Substitutions in a nanobody against a molybdopterin converting factor small subunit

The target was the molybdopterin converting factor small subunit from Bacteroidota.

Target sequence: MKKILLLFFALLNFATCRGQSAYVILKDKETITDLITIYKVLPESSTTTELSEAELDLVKKASIEYIKDFNTAISEEFRKRGERKKYAKMYQIENLSNYKIQYVPYLNGKGEKEIWINGFCNDFDKDWRRELIHVFDGGNCYFTIRLNLTTGERLGIGTNGYA

Starting nanobody, numbered sequentially along the chain: QVQLQESGGGLVQAGGSLRLSCAASRSGLIIIAINWYRQPPGMQRELVATIIAGIKPFYADSVKGRFTISRDRARNTVYLQMNSLKPEDTGVYYCNALFFGQRTLKFYDYWGQGTQVTVSS

All structures and binding outcomes here were computed, not measured, and may be mistaken.

Trial 1 made Ala33Met in CDR1, where the alanine had no steady contact with the target. Binding probably improved, and the variant became the incumbent. The methionine lay against target Phe78 and Arg84, and binder Asn35 and Thr50 also gained contacts with that arginine. The longer side chain likely filled space that alanine had left empty.

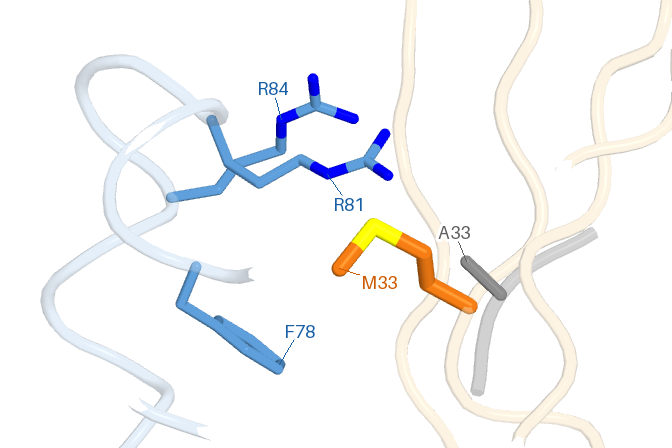
Ala33Met, with the old side chain in gray, the new one in orange, and target Phe78, Arg81 and Arg84 in blue. Throughout, dashed lines are the polar contacts of just the one model drawn; the discussion ignores those that don't recur across predictions.

Trial 2 made Phe58Tyr in CDR2, at a ring that only grazed target Glu83. Neither variant nor incumbent was predicted to be the better binder, so the incumbent stayed. The tyrosine touched Glu83 just as lightly, and its hydroxyl apparently added little.

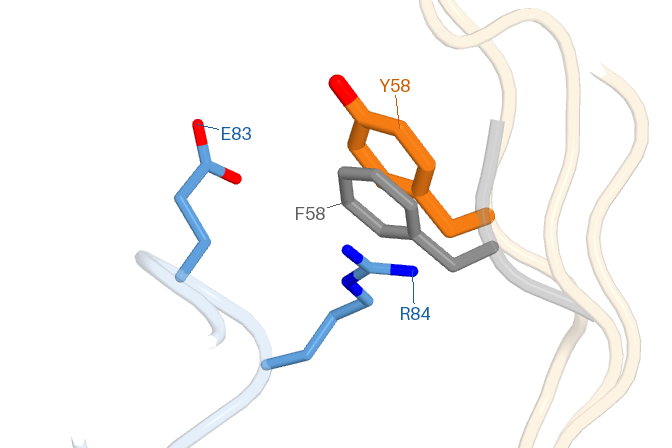
Phe58Tyr beside target Glu83 and Arg84.

Trial 3, Asn35His, replaced a CDR1 residue that hydrogen-bonded to target Arg84. Predicted binding was on par with the incumbent's, and the asparagine was kept. Histidine found no steady partner and binder Thr50 lost its hold on Arg84, while binder Met33 reached target Glu83. Either the new contact compensated or the lost ones were worth little.

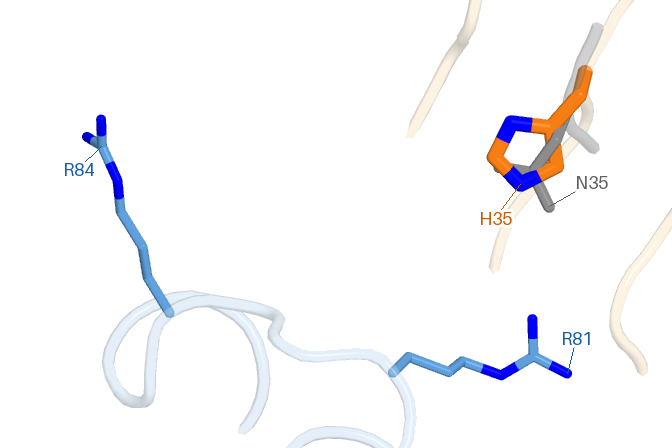
Asn35His near target Arg81 and Arg84.

Trial 4 made Gln102Phe in CDR3. The glutamine hydrogen-bonded through its backbone to target Tyr66, and both rested against target Ile157 and hydrogen-bonded to its backbone. The substitution probably impaired binding and was dropped. The variant could not be placed reliably on the target, so its contacts offered no explanation.

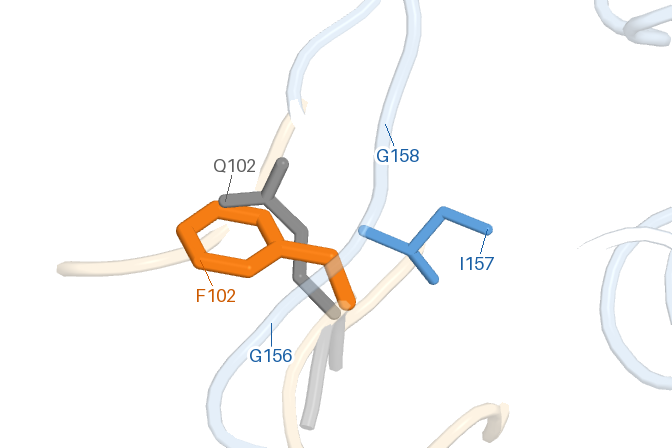
Gln102Phe with target Gly156, Ile157 and Gly158.

Trial 5 made Lys56Val in CDR2, where the lysine had no lasting partner on the target. For this variant, binding probably improved greatly, and it became the incumbent, now carrying Ala33Met + Lys56Val. The valine settled against target Tyr87 and Met90. Nearby, binder Ile55 traded Tyr87 for target Tyr162, and the backbone of binder Ala53 gained a hydrogen bond to target Tyr91. A compact nonpolar side chain likely suited this aromatic and methionine surface better than a flexible, charged one.

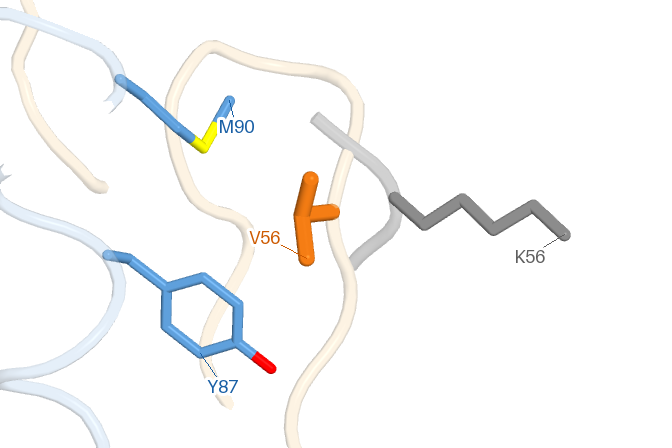
Lys56Val beside target Tyr87 and Met90.

Trial 6 made Phe58Trp, at a phenylalanine that now leaned on target Glu83 and Arg84. The prediction favored neither design, and the incumbent stayed. Tryptophan hydrogen-bonded to Glu83 and remained against Arg84. The new bond may have done little more than replace one to water.

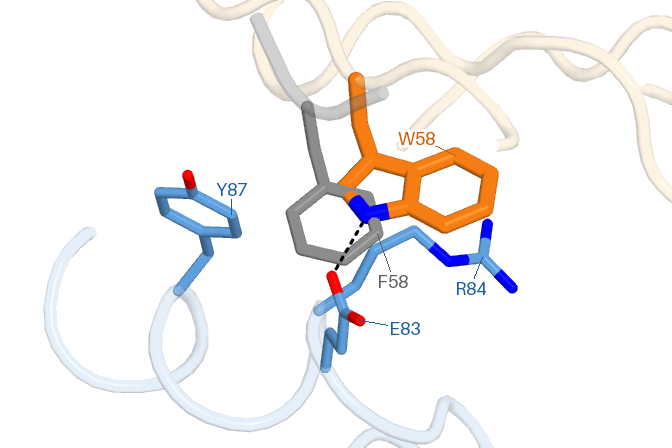
Phe58Trp with target Glu83, Arg84 and Tyr87.

Trial 7, Ile31Pro, changed a CDR1 residue that merely brushed target Tyr91. Predicted binding was better than the incumbent's, and the proline was carried forward with Met33 and Val56. It made no steady target contact, so contacts did not explain the gain. Proline restricts the backbone and may have steadied the loop in a useful shape.

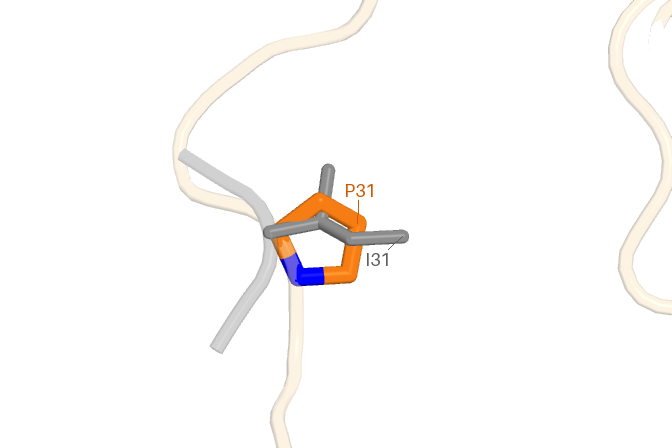
Ile31Pro, with no target residue close enough to be drawn.

Trial 8 made Leu98Gln in CDR3, where the leucine lightly touched target Glu77 and Arg81. It probably impaired binding severely and was discarded. The glutamine hydrogen-bonded to Glu77, but binder Gln102 lost its backbone bond to target Ile157, and binder Phe107 lost contact with target Ala73. The leucine may have supported the shape of CDR3 in a way that a polar residue could not.

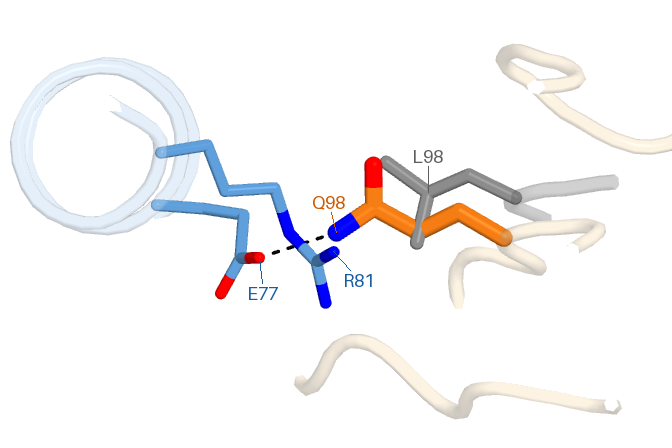
Leu98Gln near target Glu77 and Arg81.

Trial 9 made Phe107Ile in CDR3, replacing a ring that lay across Ala73, Ile74 and Glu77 on a target helix. Binding probably deteriorated sharply, and the incumbent stayed. Of those partners, isoleucine kept only Glu77, and contacts around CDR2 rearranged. The shorter, branched side chain likely could not cover the same stretch of helix.

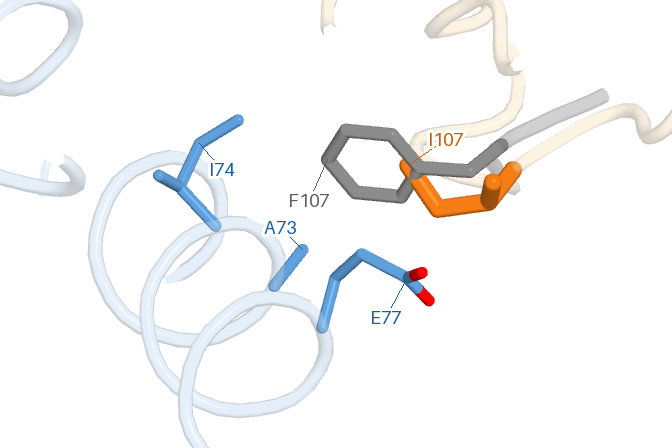
Phe107Ile beside target Ala73, Ile74 and Glu77.

Trial 10 repeated Phe58Trp, now with binder Pro31 present and the phenylalanine still against target Glu83 and Arg84. Neither design emerged as the better predicted binder, so nothing was carried forward. Tryptophan again bonded to Glu83 and rested on Arg84, while binder Ile52 lost contact with target Tyr91. The site seemed to accept a larger ring without rewarding it.

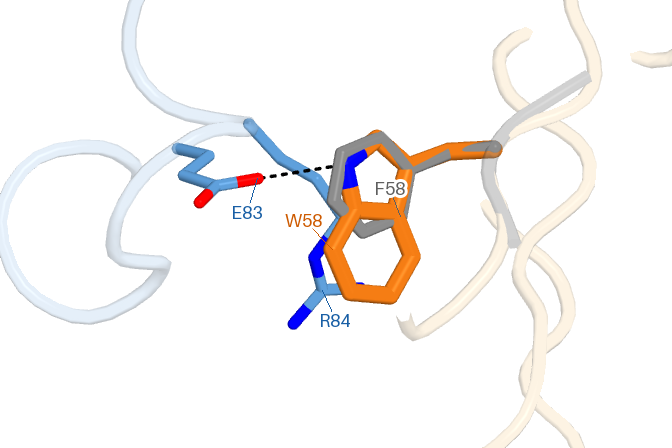
Phe58Trp next to target Glu83 and Arg84.

Trial 11, Phe100Leu, changed a CDR3 residue seated on target Phe70 and Ile74. Modelled binding was level with that of the incumbent, which was retained. Leucine kept both partners, with some contacts gained and lost elsewhere. Nonpolar bulk appeared to be enough here, with or without a ring.

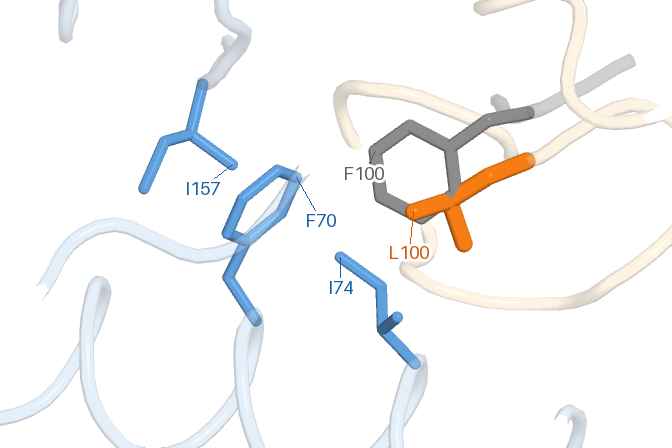
Phe100Leu with target Phe70, Ile74 and Ile157.

Trial 12 made Leu105Tyr in CDR3, where the leucine nestled against target Tyr66, Asp69 and Phe70. The substitution probably weakened binding greatly and was dropped. Tyrosine lay instead on Gly156 and Ile157 of a target strand, and binder Gln102 lost its backbone bonds to Tyr66 and Ile157. A salt bridge gained between binder Asp109 and target Arg81 did not compensate. The ring was likely too large for the leucine's place and disturbed the loop.

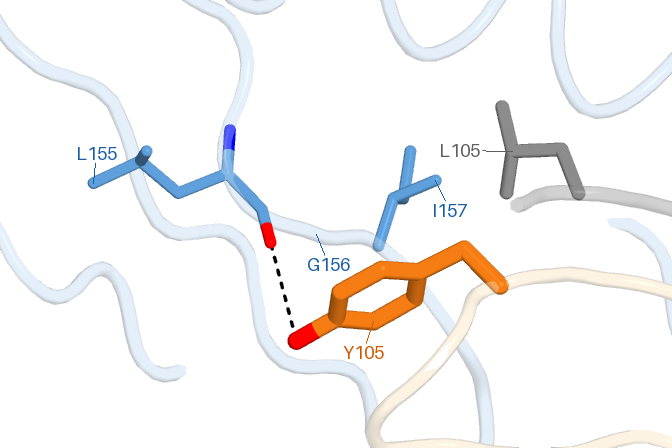
Leu105Tyr near target Leu155, Gly156 and Ile157, with the old binder laid onto the new pose.

Trial 13, Phe107Arg, returned to the ring that covered target Ala73, Ile74 and Glu77. Binding probably deteriorated by a wide margin, and the phenylalanine stayed. No dependable pose emerged from which to read contacts. Although arginine could in principle pair with Glu77, it was presumably a poor match for the nonpolar Ala73 and Ile74.

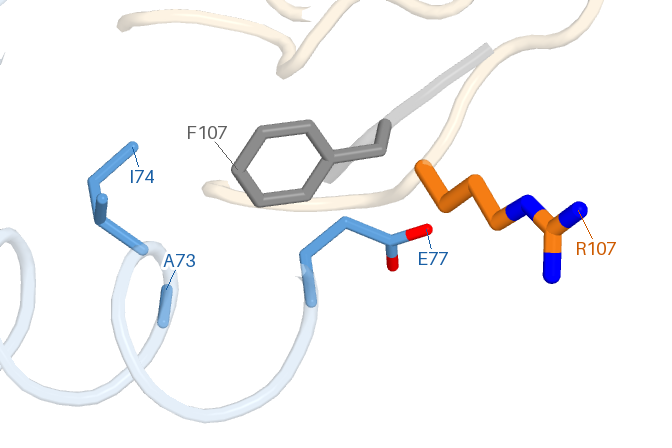
Phe107Arg with target Ala73, Ile74 and Glu77.

Trial 14 made Gln102Leu. In the incumbent, the glutamine lay along target Ile157 and Gly158, with its backbone bonded to target Tyr66 and Ile157. Of the two, the incumbent was by far the better predicted binder and was kept. Leucine lost those bonds and only skimmed the site, although binder Asp109 again paired with target Arg81. Since phenylalanine had also fared worse, the polar glutamine side chain may have helped seat the backbone against the strand.

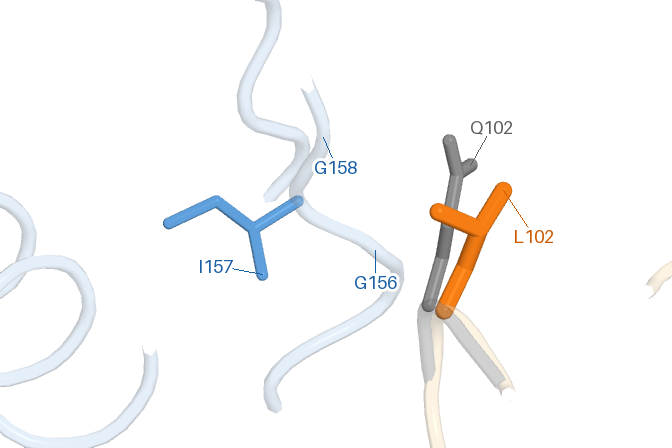
Gln102Leu beside target Gly156, Ile157 and Gly158.

Trial 15 revisited Phe58Tyr, with the phenylalanine now resting on target Glu83 and Arg84. Predicted binding matched that of the incumbent, which stayed. Tyrosine kept both contacts and this time hydrogen-bonded to Glu83. As with tryptophan, the bond likely gained about as much as it cost in displaced water.

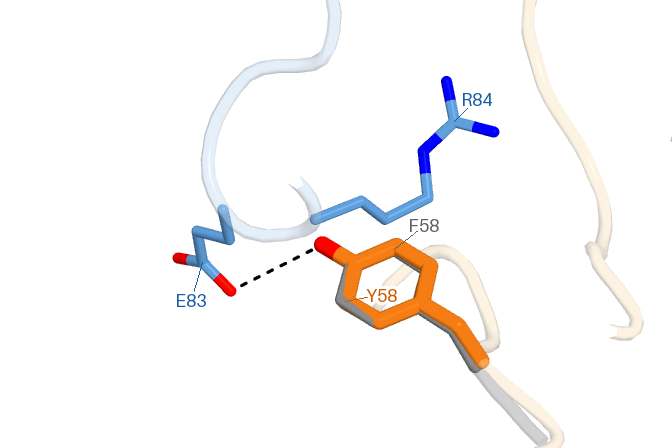
Phe58Tyr with target Glu83 and Arg84.

Trial 16, Val56Ser, replaced the valine lying against target Tyr87 and Met90. It probably impaired binding greatly and was discarded. Serine made no steady contact, and binder Ile55 moved from target Tyr162 back to Tyr87. This suggested that valine's benefit came from its own nonpolar contacts, beyond simply removing the lysine's charge.

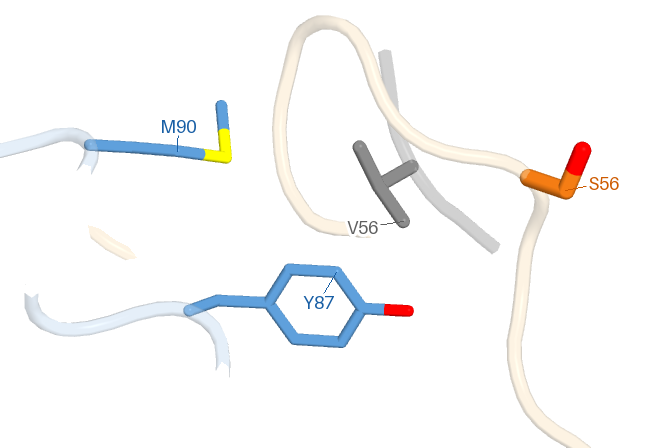
Val56Ser near target Tyr87 and Met90.

Trial 17 made Phe107Met, at the ring spanning target Ala73, Ile74 and Glu77. Binding probably fell steeply, and the incumbent stayed. Methionine held only Ile74, and the nanobody shifted on the target, with binder Asn35 and Leu47 losing their contacts to target Arg84. A flexible nonpolar chain apparently could not stand in for the broad, rigid ring.

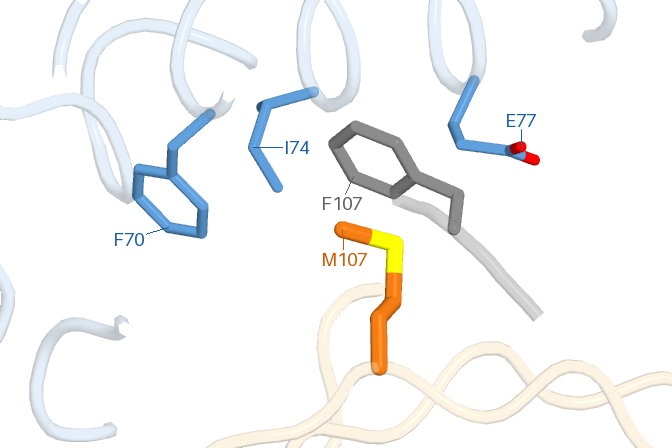
Phe107Met near target Phe70, Ile74 and Glu77, with the old binder laid onto the new pose.

Trial 18 made Phe107Leu, again replacing the contact with target Ala73, Ile74 and Glu77. The incumbent was predicted to be much the better binder and was retained. Leucine, like isoleucine, reached only Glu77. The exchange tolerated at binder position 100 likely left too much of the helix uncovered here.

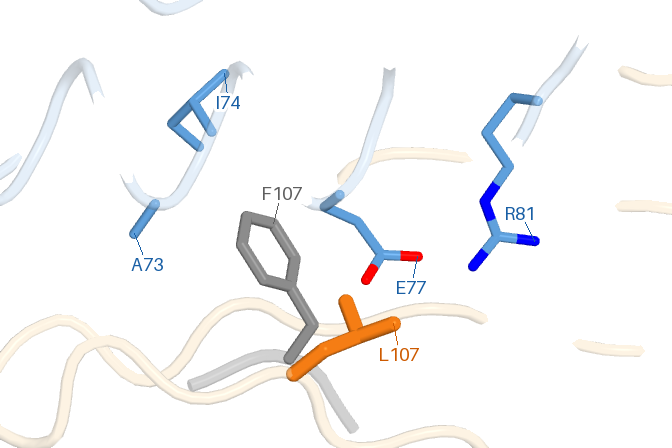
Phe107Leu with target Ala73, Ile74, Glu77 and Arg81.

The best design overall was Ile31Pro + Ala33Met + Lys56Val. It was predicted to bind far better than the starting nanobody, and its interface was modelled with confidence.

Final sequence: QVQLQESGGGLVQAGGSLRLSCAASRSGLIPIMINWYRQPPGMQRELVATIIAGIVPFYADSVKGRFTISRDRARNTVYLQMNSLKPEDTGVYYCNALFFGQRTLKFYDYWGQGTQVTVSS

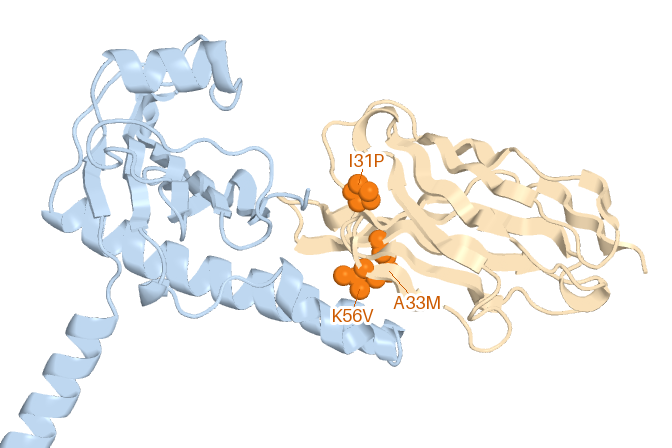
The whole final complex, with the target in pale blue, the binder in pale orange, and the side chains changed by Ile31Pro + Ala33Met + Lys56Val as orange spheres.

Taken together, the predictions favored leaving CDR3 largely as it was. Binder Phe107 covered target Ala73, Ile74 and Glu77, and isoleucine, leucine, methionine and arginine were all far worse there; other aromatics went untested. They also favored binder Leu105 over tyrosine against target Tyr66, Asp69 and Phe70, binder Gln102 over nonpolar replacements at the strand around target Ile157, and binder Leu98 over glutamine despite its light contact. Binder position 100 accepted either phenylalanine or leucine.

The predicted gains came from CDR1 and CDR2 positions that had made little or no contact. The largest was a compact nonpolar valine at binder position 56 against target Tyr87 and Met90, where lysine and serine were strongly disfavored. Binder Met33, reaching target Phe78, also helped, as did binder Pro31, perhaps through loop shape. The predictions gave no support to chasing hydrogen bonds to the target's glutamates, since those to Glu83 brought no gain and the one to Glu77 came with a large loss. They favored adding nonpolar contact where side chains had been idle, while avoiding changes that unseated CDR3.